# Edits to an antibody Fv against a bacterial lysozyme inhibitor domain

A phenylalanine on a short helix, flanked by two aspartates, marks the binding site on the target, a bacterial C-type lysozyme inhibitor domain-containing protein. All structures and outcomes here come from computational prediction, not measurement.

Target sequence: MSISMLTGMVIFASGTVAAKEAYDGKSNFICATQGVMACVDGAICSKGQARDFDMPDFMMVDFKGKVIRAFYDGDKEATSPIKYMESSGSQLILQGVENNHGWSLAVHRESGRMNVGVSGSEVSFSLFGACQVL

Starting antibody Fv: VH: QVKLVQSGAEVKKPGASVKVSCKASGYTLTRYLIAWVRQAPGQGLEWIGEISLSSGYTNYAQKFQGRATMTADTSTSTVYMELSSLRSEDTAVYYCARRGRFLGDSFVWGQGTTVTVSS VL: DIQMTQSPSSLSASVGDRVTITCQASQDILLVLNWYQQKPGKAPKLLIYYAKILESGVPSRFSGSGSGTDYTFTISSLQPEDIATYYCQQMNRRPWTFGGGTKVEIK

This is the structural model for those sequences.
């Protein structure tokens, strides 16, 4: 594993031809976090980048391993099991639980845009970004 | 439940090095970051740096860059912090601390290791 | 580096008093701030994370507030067991800097 390979050459596919199931629940992909919204106590929210909230800069979906591999600022790597996958409609949806917080990752099948919601009883995060098939 | 147990007190002379250990017990902690923090007598807390137990990646405060070296032995769930070229102002209690994955969650501290540097 | 200015450096109060401690960051830290309690001879203990959220098992008399650069820690009714030094720490940007601490004593 090396976050430096992904960081040293960031290539996002511009202009996709009508995607033929690029996010089909079988092919691994990687997502980059471009922004984070954090909300505390249901009322106070802050906007920043992944490193501002110790959220991953990159998340790789490993379908064979059934995990999300998260890469944080400072080269910290972590995994979280995928507990649920839904591939209906225009989005691929993956869900799990980590450290007493629920997470839900949604990837638009055509555009590769993604959002992640991380839910706890007192703090929540929304991560926004885009994915690329590996 | 995770516990962090540190090595015993050290007395050193200026110019020597010290190596403090921090053993995580209560099961393998492959997803945690271990921080090192020190506290000089009668003073506040100062962050030295951190090491990823799973990857061994390190990050040091600029003040300690070049003098502090952190390593990990994943087979024993132990991290080490070595501070070289010791001076009297390095006299402090050195703590290791485990940082949880989501902000503020599961932040656990070791008991501290006293390092005394005297001529 | 983000500087954390904590005040006061010490205070004395009676049992039952409301105690207020402040931390000011040199830049916006986006609520990413912890409060710790440290008793003599002991390691620090996390009380509050993300500025406002109590750690599990922490009594409700402890609270945190603030945003941006200005943060406040409150003990609503000081108890004898609250004699300690209290520290804030920002975790927005490395290095994770601490405030200078506030020593709380009983009159």
């Amino acid at each position: 594993m090396s976050i430096s390979m992904l960081t040293g050459m960031v290539i996002f596919a511009s202009g996709t031809v009508a995607a033929k199931e690029a996010y089909d629940g079988k092919s691994n992909f990687i997502c980059a976090t471009q922004g984070v919204m954090a909300c505390v106590d249901g009322a106070i929210c802050s906007k920043g980048q992944a490193r501002d909230f110790d959220m991953p800069d990159f998340m790789m979906v490993d379908f064979k391993g059934k995990v999300i591999r998260a890469f944080y600022d400072g080269d910290k790597e972590a995994t979280s099991p995928i507990k649920y996958m839904e591939s209906s409609g225009s989005q691929l949806i993956l869900q799990g639980v980590e450290n007493n917080h629920g997470w839900s990752l949604a990837v638009h099948r055509e555009s590769g845009r993604m959002n992640v919601g991380v839910s706890g009883s007192e703090v929540s995060f929304s991560l926004f970004g885009a994915c690329q098939v590996l | 439940q995770v516990k962090l147990v540190q090595s015993g007190a050290e007395v050193k002379k200026p110019g020597a090095s010290v190596k403090v250990s921090c053993k995580a017990s209560g099961y393998t902690l492959t997803r945690y970051l271990i921080a090192w923090v020190r506290q000089a007598p009668g003073q506040g807390l100062e962050w030295i740096g951190e090491i990823s137990l799973s990857s061994g990646y390190t990050n040091y405060a600029q003040k300690f860059q070049g003098r502090a070296t952190m390593t990990a032995d994943t087979s024993t769930s132990t991290v080490y912090m070595e501070l070289s070229s010791l001076r009297s102002e390095d006299t402090a209690v050195y703590y290791c601390a485990r940082r949880g994955r989501f902000l503020g969650d599961s932040f656990v501290w070791g008991q501290g290791t006293t390092v005394t540097v005297s001529s | 580096d983000i500087q954390m200015t904590q005040s006061p450096s010490s205070l004395s109060a009676s049992v039952g008093d409301r105690v207020t401690i402040t931390c000011q960051a040199s830049q916006d830290i986006l609520l990413v701030l912890n409060w710790y309690q440290q008793k003599p001879g002991k390691a620090p203990k996390l009380l509050i994370y993300y500025a406002k959220i109590l750690e599990s098992g922490v009594p409700s008399r402890f609270s945190g507030s603030g945003s941006g650069t200005d943060y406040t820690f409150t003990i609503s009714s000081l108890q004898p067991e609250d004699i300690a030094t209290y520290y804030c720490q920002q975790m927005n940007r490395r290095p994770w800097t601490f405030g200078g601490g506030t020593k709380v004593e009983i009159k």

Binder residues are labelled HC (heavy chain) or LC (light chain), and unlabelled residues belong to the target. Numbering is sequential along each chain, not by an antibody scheme. Each round modifies the baseline, the best design so far, and is compared with it.

Round 1. LC Val32Tyr enlarges a CDR-L1 residue that rests against target Phe53. With it in place, the binder is predicted to bind worse. No reliable complex emerges, possibly because tyrosine overfills the space beside Phe53.

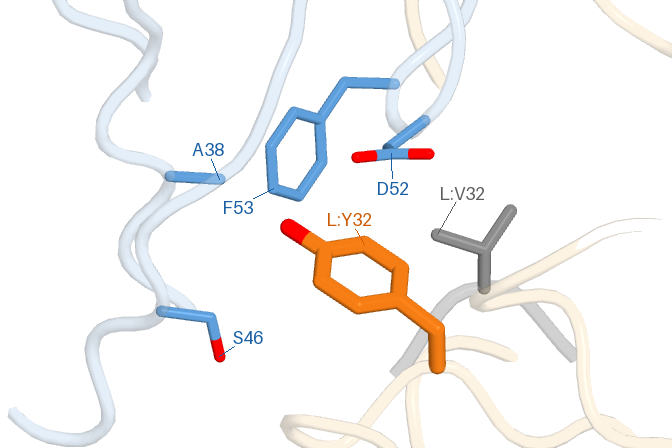
LC Val32Tyr near target Asp52 and Phe53, with the old side chain gray, the new one orange and target residues blue. Dashes in these pictures mark polar contacts in a single prediction; some don't hold up in repeat predictions, and the text doesn't count them.

Round 2. HC Arg31Lys alters a salt bridge to Glu98, and HC Ser55Lys replaces a residue grazing Asp75. LC Val32Tyr recurs at Phe53, and LC Ile53Ala shortens a side chain touching Val40, Glu122 and Val123. The binder is expected to bind less tightly. Its placement is uncertain, and LC Val32Tyr alone could explain the decline.

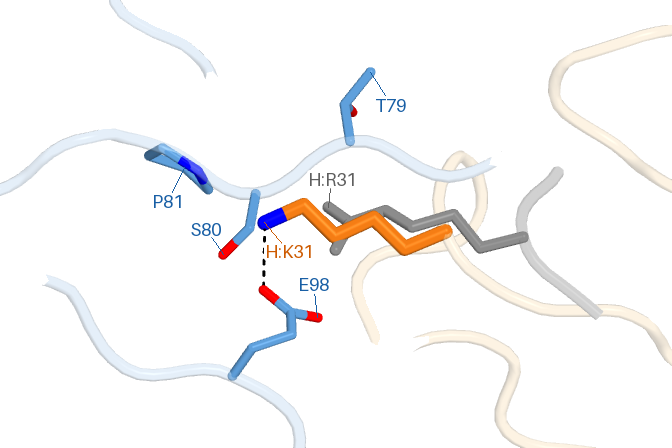
HC Arg31Lys near target Thr79, Ser80, Pro81 and Glu98.

Round 3. LC Tyr50Ser removes a CDR-L2 ring that lies against Val40 and Phe53. The edit is predicted to be unfavorable. The model finds no dependable binding mode, and serine is probably too small and polar to cover this hydrophobic patch.

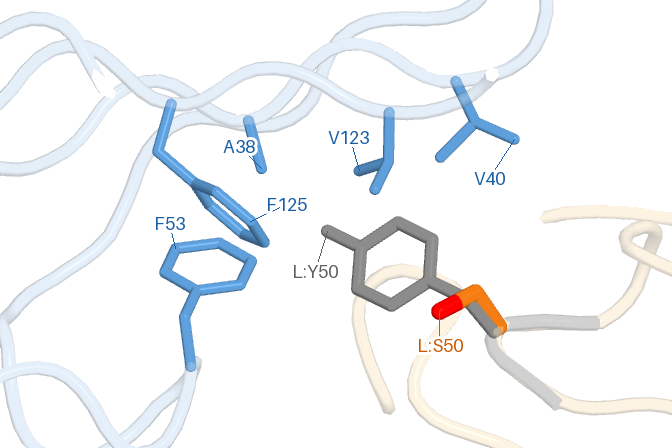
LC Tyr50Ser overlaid on the baseline pose, near target Val40 and Phe53.

Round 4. LC Arg93Asp reverses a CDR-L3 charge that pairs with Asp52 but lies near the like-charged Arg51. Predicted binding gets worse. The complex is poorly defined, but repulsion from Asp52 may outweigh any relief at Arg51.

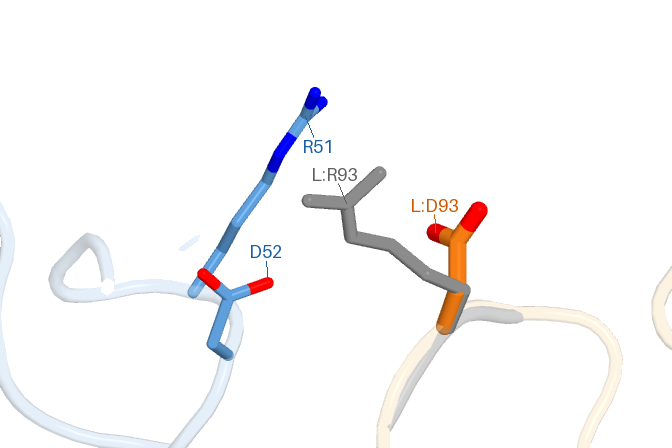
LC Arg93Asp overlaid on the baseline pose, near target Arg51 and Asp52.

Round 5. HC Ser106Leu enlarges a CDR-H3 residue that only brushes Asn99. The computed effect on binding is negative. No trustworthy structure results, and so slight an original contact does not explain the decline.

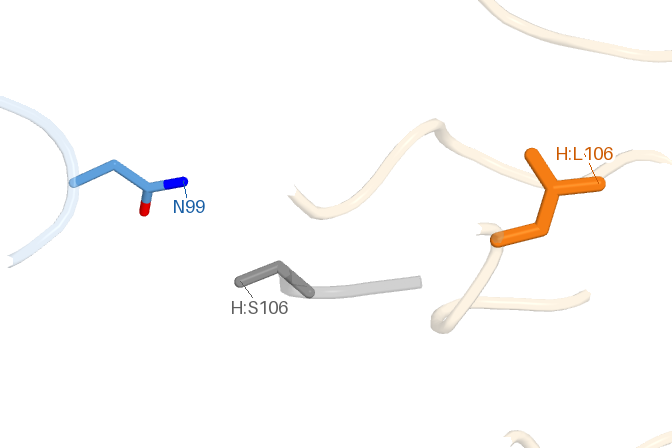
HC Ser106Leu overlaid on the baseline pose, near target Asn99.

Round 6. LC Lys52Tyr replaces a CDR-L2 lysine that touches Val40 and Ile44 and forms a salt bridge with Asp41. The model suggests better binding, and this design becomes the baseline. Tyrosine keeps both hydrophobic contacts without the bridge, and LC Leu31 gains Ser46. A ring likely covers these nonpolar side chains better than a flexible lysine does.

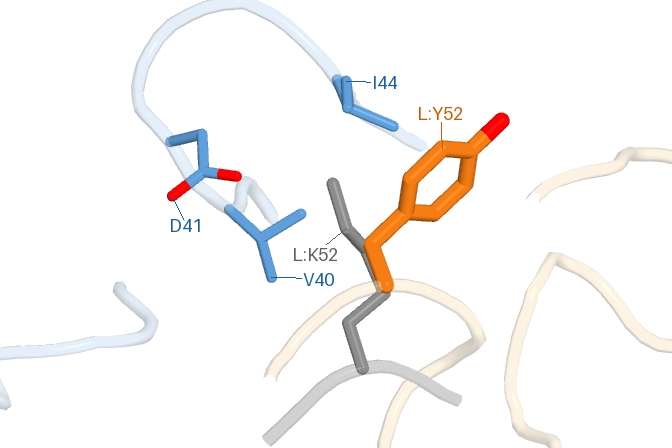
LC Lys52Tyr near target Val40, Asp41 and Ile44.

Round 7. HC Arg99Glu reverses a CDR-H3 charge paired with Asp54. The binder is expected to bind about as tightly, and the edit is not kept. The glutamate makes no lasting contact, and HC Arg101 leaves Tyr72. New contacts may compensate: HC Leu33 meets Lys76, and LC Arg94 pairs with Asp73.

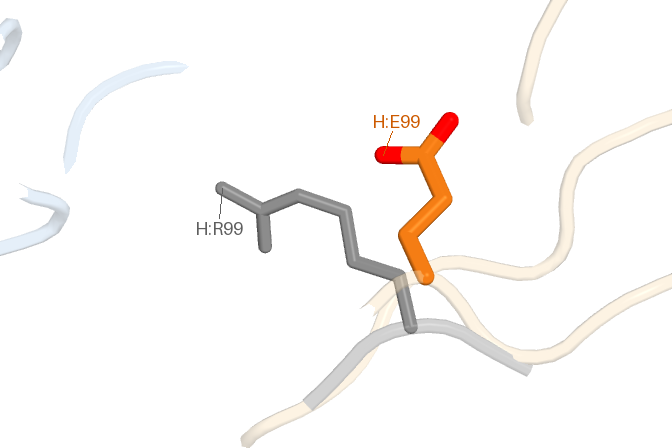
HC Arg99Glu, with the baseline overlaid on the new pose and no target residue close enough to draw.

Round 8. LC Leu30Ile changes a residue that touches Asp52 and Phe53 and makes a backbone hydrogen bond to Ser46. LC Tyr49Ile alters a framework residue grazing Glu122, LC Tyr50Pro removes the ring on Ala38, Val40 and Phe53, and LC Arg93Ile removes the arginine at Arg51 and Asp52. The set is predicted to be strongly unfavorable. No credible complex forms. The lost ring and charge are plausible causes, given rounds 3 and 4, but neither is isolated.

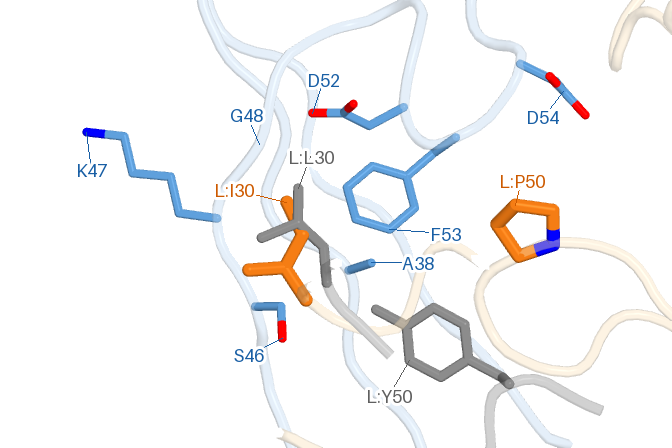
LC Leu30Ile and Tyr50Pro near target Ala38, Ser46, Asp52 and Phe53.

Round 9. LC Leu30Phe puts a ring in place of the CDR-L1 leucine at Ser46, Asp52 and Phe53. Modelled binding gets worse. Phenylalanine keeps Asp52 and Phe53 and reaches Gly48, while LC Tyr50 gains Phe125. However, the Ser46 hydrogen bond disappears and HC Phe102 leaves His101, so the ring may shift the surrounding interface.

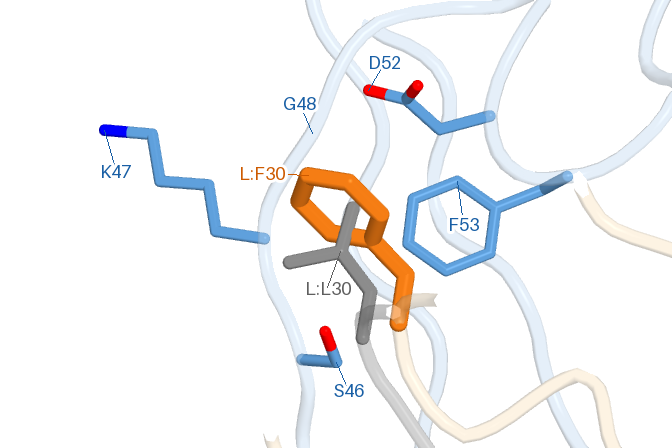
LC Leu30Phe near target Ser46, Gly48, Asp52 and Phe53.

Round 10. LC Leu31Val shortens a side chain resting on Ile44 and Ser46. The predicted effect on binding is negative. Valine only skims Val40, Ile44 and Ser46, and is probably too short for this strand. LC Leu30 loses its Ser46 hydrogen bond and LC Tyr50 trades Ala38 for Phe125, although LC Ile53 gains Val123.

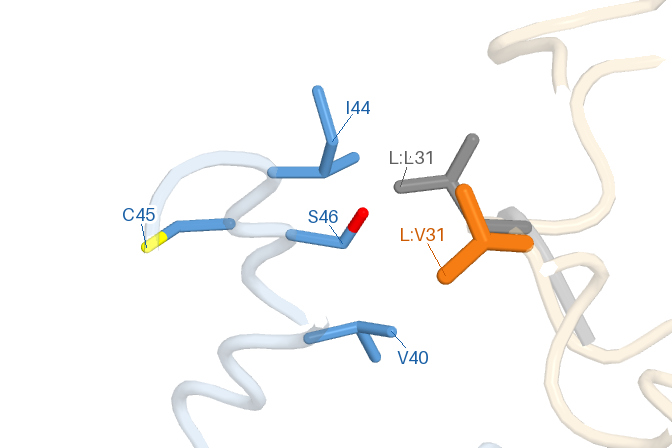
LC Leu31Val near target Val40, Ile44, Cys45 and Ser46.

Round 11. LC Arg94Glu reverses a CDR-L3 charge that pairs with Asp54 in this baseline. With it in place, the binder is predicted to bind far worse. The model cannot place the binder reliably, consistent with attraction to Asp54 turning into repulsion.

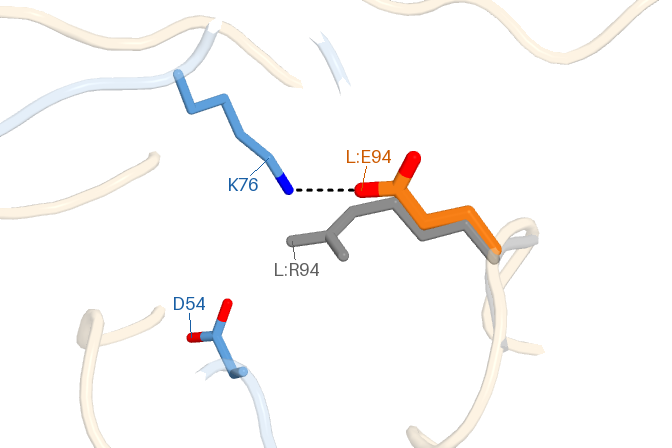
LC Arg94Glu near target Asp54 and Lys76.

Round 12. HC Ser52Asp adds a charge at a CDR-H2 position with no persistent target contact. The binder is expected to bind much more tightly and becomes the baseline. The aspartate itself only grazes Ala78, so its effect appears indirect. HC Ser55 now hydrogen-bonds to the Glu77 backbone, HC Tyr57 rests on Glu77, and the HC Arg31 backbone bonds to Asn99. Meanwhile, HC Arg101 leaves Tyr72, and HC Phe102 and HC Asp105 lose contacts with Asn99.

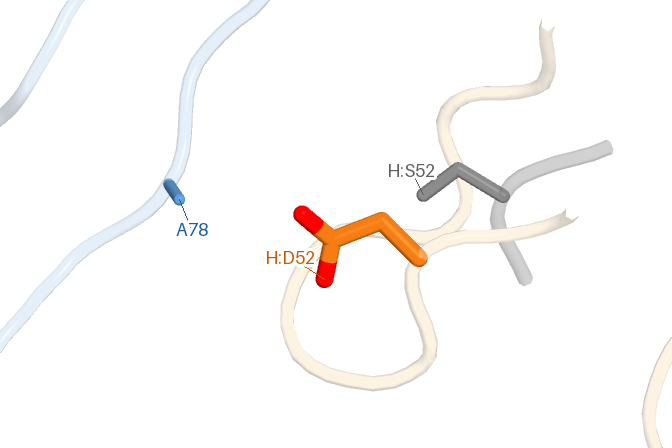
HC Ser52Asp near target Ala78.

Round 13. HC Gly104His adds a side chain at a CDR-H3 position that does not engage the target. The edit has no clear predicted effect and is not kept. Histidine likewise finds no stable partner, which probably explains the result, although HC Asp52 now touches Lys76.

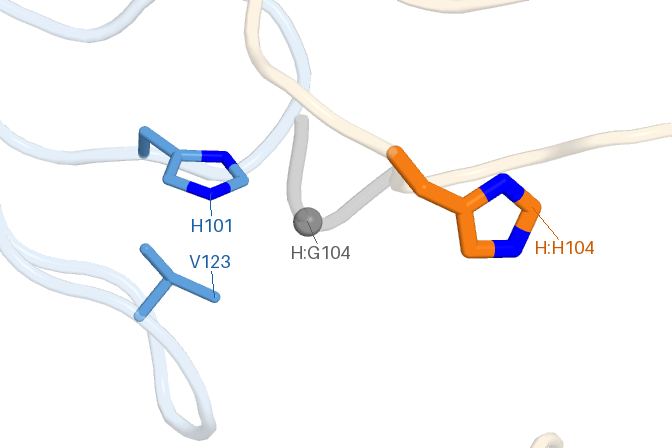
HC Gly104His near target His101 and Val123.

Round 14. LC Leu30Phe is tested on the newer baseline, where the leucine still meets Ser46, Asp52 and Phe53. Predicted binding again gets worse. This time the Ser46 bond survives and the ring adds Lys47 and Gly48, while HC Arg31 gains packing on Glu98 and HC Leu103 on Phe53 and Asp54. However, LC Asn92 loses a hydrogen bond to Asp52 and LC Trp96 leaves Asp54. Both single tests suggest that the ring disturbs other contacts.

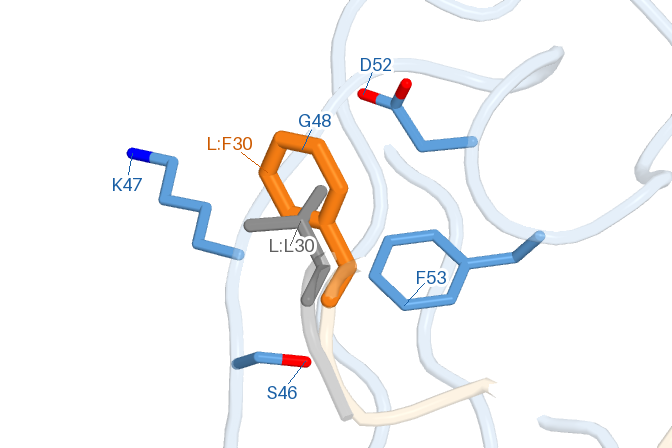
LC Leu30Phe near target Ser46, Lys47, Gly48, Asp52 and Phe53.

Round 15. HC Leu103Pro replaces a CDR-H3 residue that now has no consistent contact, and LC Leu30Phe returns at Ser46, Asp52 and Phe53. LC Ile53Ala trims a side chain on Val40 and Glu122, and LC Asn92Ser shortens one bonded to both the backbone and side chain of Asp52. The computed effect on binding is positive, and all four edits enter the baseline. HC Pro103 sits on Val123 and Phe125, LC Phe30 adds Lys47 and Gly48, LC Ser92 keeps the backbone bond, and LC Ala53 largely withdraws. LC Leu31 gains Cys45, LC Tyr49 gains Val123, and LC Arg93 bonds to the Arg51 backbone. The accompanying edits may accommodate the ring or simply outweigh its cost, and none can be credited separately.

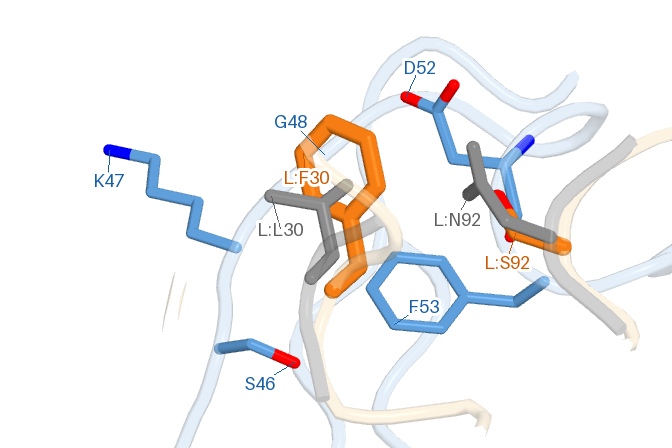
LC Leu30Phe and Asn92Ser near target Lys47, Gly48, Asp52 and Phe53.

Round 16. HC Tyr32Met replaces a ring on Asn99, and HC Ser54Asn enlarges a residue grazing Ala78. LC Phe30Leu removes the ring spanning Lys47, Gly48, Asp52 and Phe53, and LC Leu31Met changes the side chain on Ile44, Cys45 and Ser46. The model suggests worse binding. HC Asn54 packs against Ala78 and bonds to the Thr79 backbone, and LC Met31 keeps the leucine's contacts. However, HC Met32 hardly reaches Asn99, LC Leu30 gives up Lys47 and Gly48, and the hydrogen bonds from HC Arg31 to Asn99 and LC Arg93 to Arg51 disappear. These losses may together outweigh the new contacts.

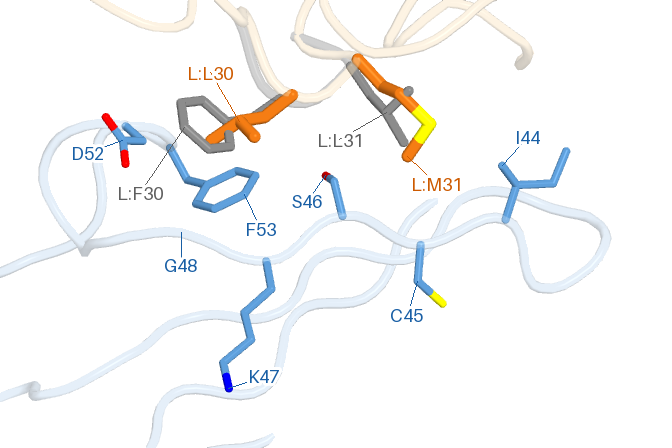
LC Phe30Leu and Leu31Met near target Ile44, Ser46, Lys47, Gly48 and Phe53.

Round 17. HC Gly104Tyr adds a ring at a position without contacts, and LC Phe30Trp enlarges the one near Ser46 and Phe53. LC Ala53Leu extends a residue skimming Val40 and Glu122, and LC Ser92Gly removes a side chain bonded to the Asp52 backbone. The binder is expected to bind far less tightly. HC Tyr104 bonds to His101 and takes over Val123 and Phe125 from HC Pro103, while LC Leu53 packs against Val40 and Glu122. LC Trp30 retains only Asp52 and Phe53, LC Gly92 loses the hydrogen bond, and LC Leu31 leaves Ile44. Crowding and lost hydrogen bonds are plausible causes, but no edit is isolated.

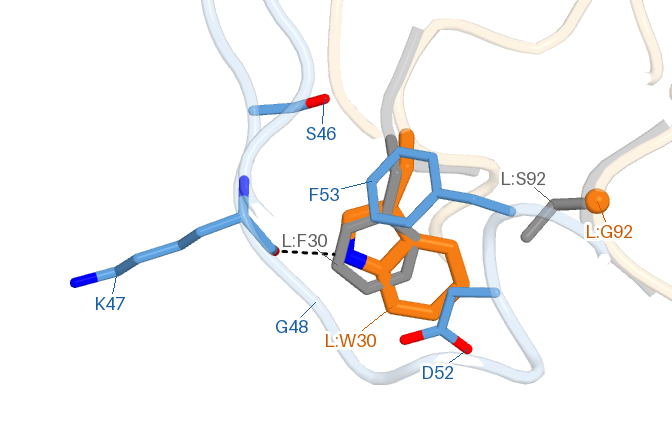
LC Phe30Trp and Ser92Gly near target Ser46, Lys47, Gly48, Asp52 and Phe53.

The best design is that of round 15, carrying HC Ser52Asp and Leu103Pro with LC Leu30Phe, Lys52Tyr, Ile53Ala and Asn92Ser. It has a confidently modelled interface and is predicted to bind far better than the starting Fv.

Final sequence: VH: QVKLVQSGAEVKKPGASVKVSCKASGYTLTRYLIAWVRQAPGQGLEWIGEIDLSSGYTNYAQKFQGRATMTADTSTSTVYMELSSLRSEDTAVYYCARRGRFPGDSFVWGQGTTVTVSS VL: DIQMTQSPSSLSASVGDRVTITCQASQDIFLVLNWYQQKPGKAPKLLIYYAYALESGVPSRFSGSGSGTDYTFTISSLQPEDIATYYCQQMSRRPWTFGGGTKVEIK

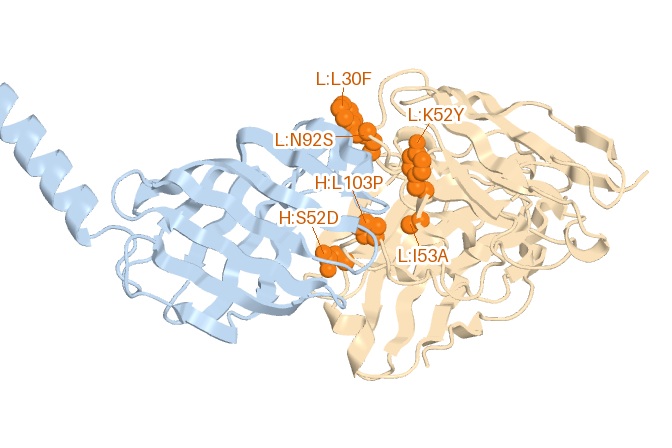
The final complex, with the target pale blue, the binder pale orange and side chains that differ from the start as orange spheres.

The predictions favor close hydrophobic coverage of Phe53 and the Val40–Ile44 patch, with compact LC Val32, full-length LC Leu31 and aromatic LC Tyr50 and LC Tyr52. They favor positive charge at LC 93 and LC 94, facing Asp52 and Asp54, whereas the charge at HC 99 appears dispensable. Aspartate is favored at HC 52, apparently for the contacts that form around it. HC Phe102 on Met55, Glu98, His101 and Val118, and HC Arg31 at Glu98, also carry the modelled interface, although neither is tested alone. LC Phe30 is favored only in combination with HC Pro103, LC Ala53 and LC Ser92. The predictions argue against tyrosine at LC 32, leucine at HC 106, smaller side chains at LC 31 or LC 50, and acidic residues at LC 93 or LC 94.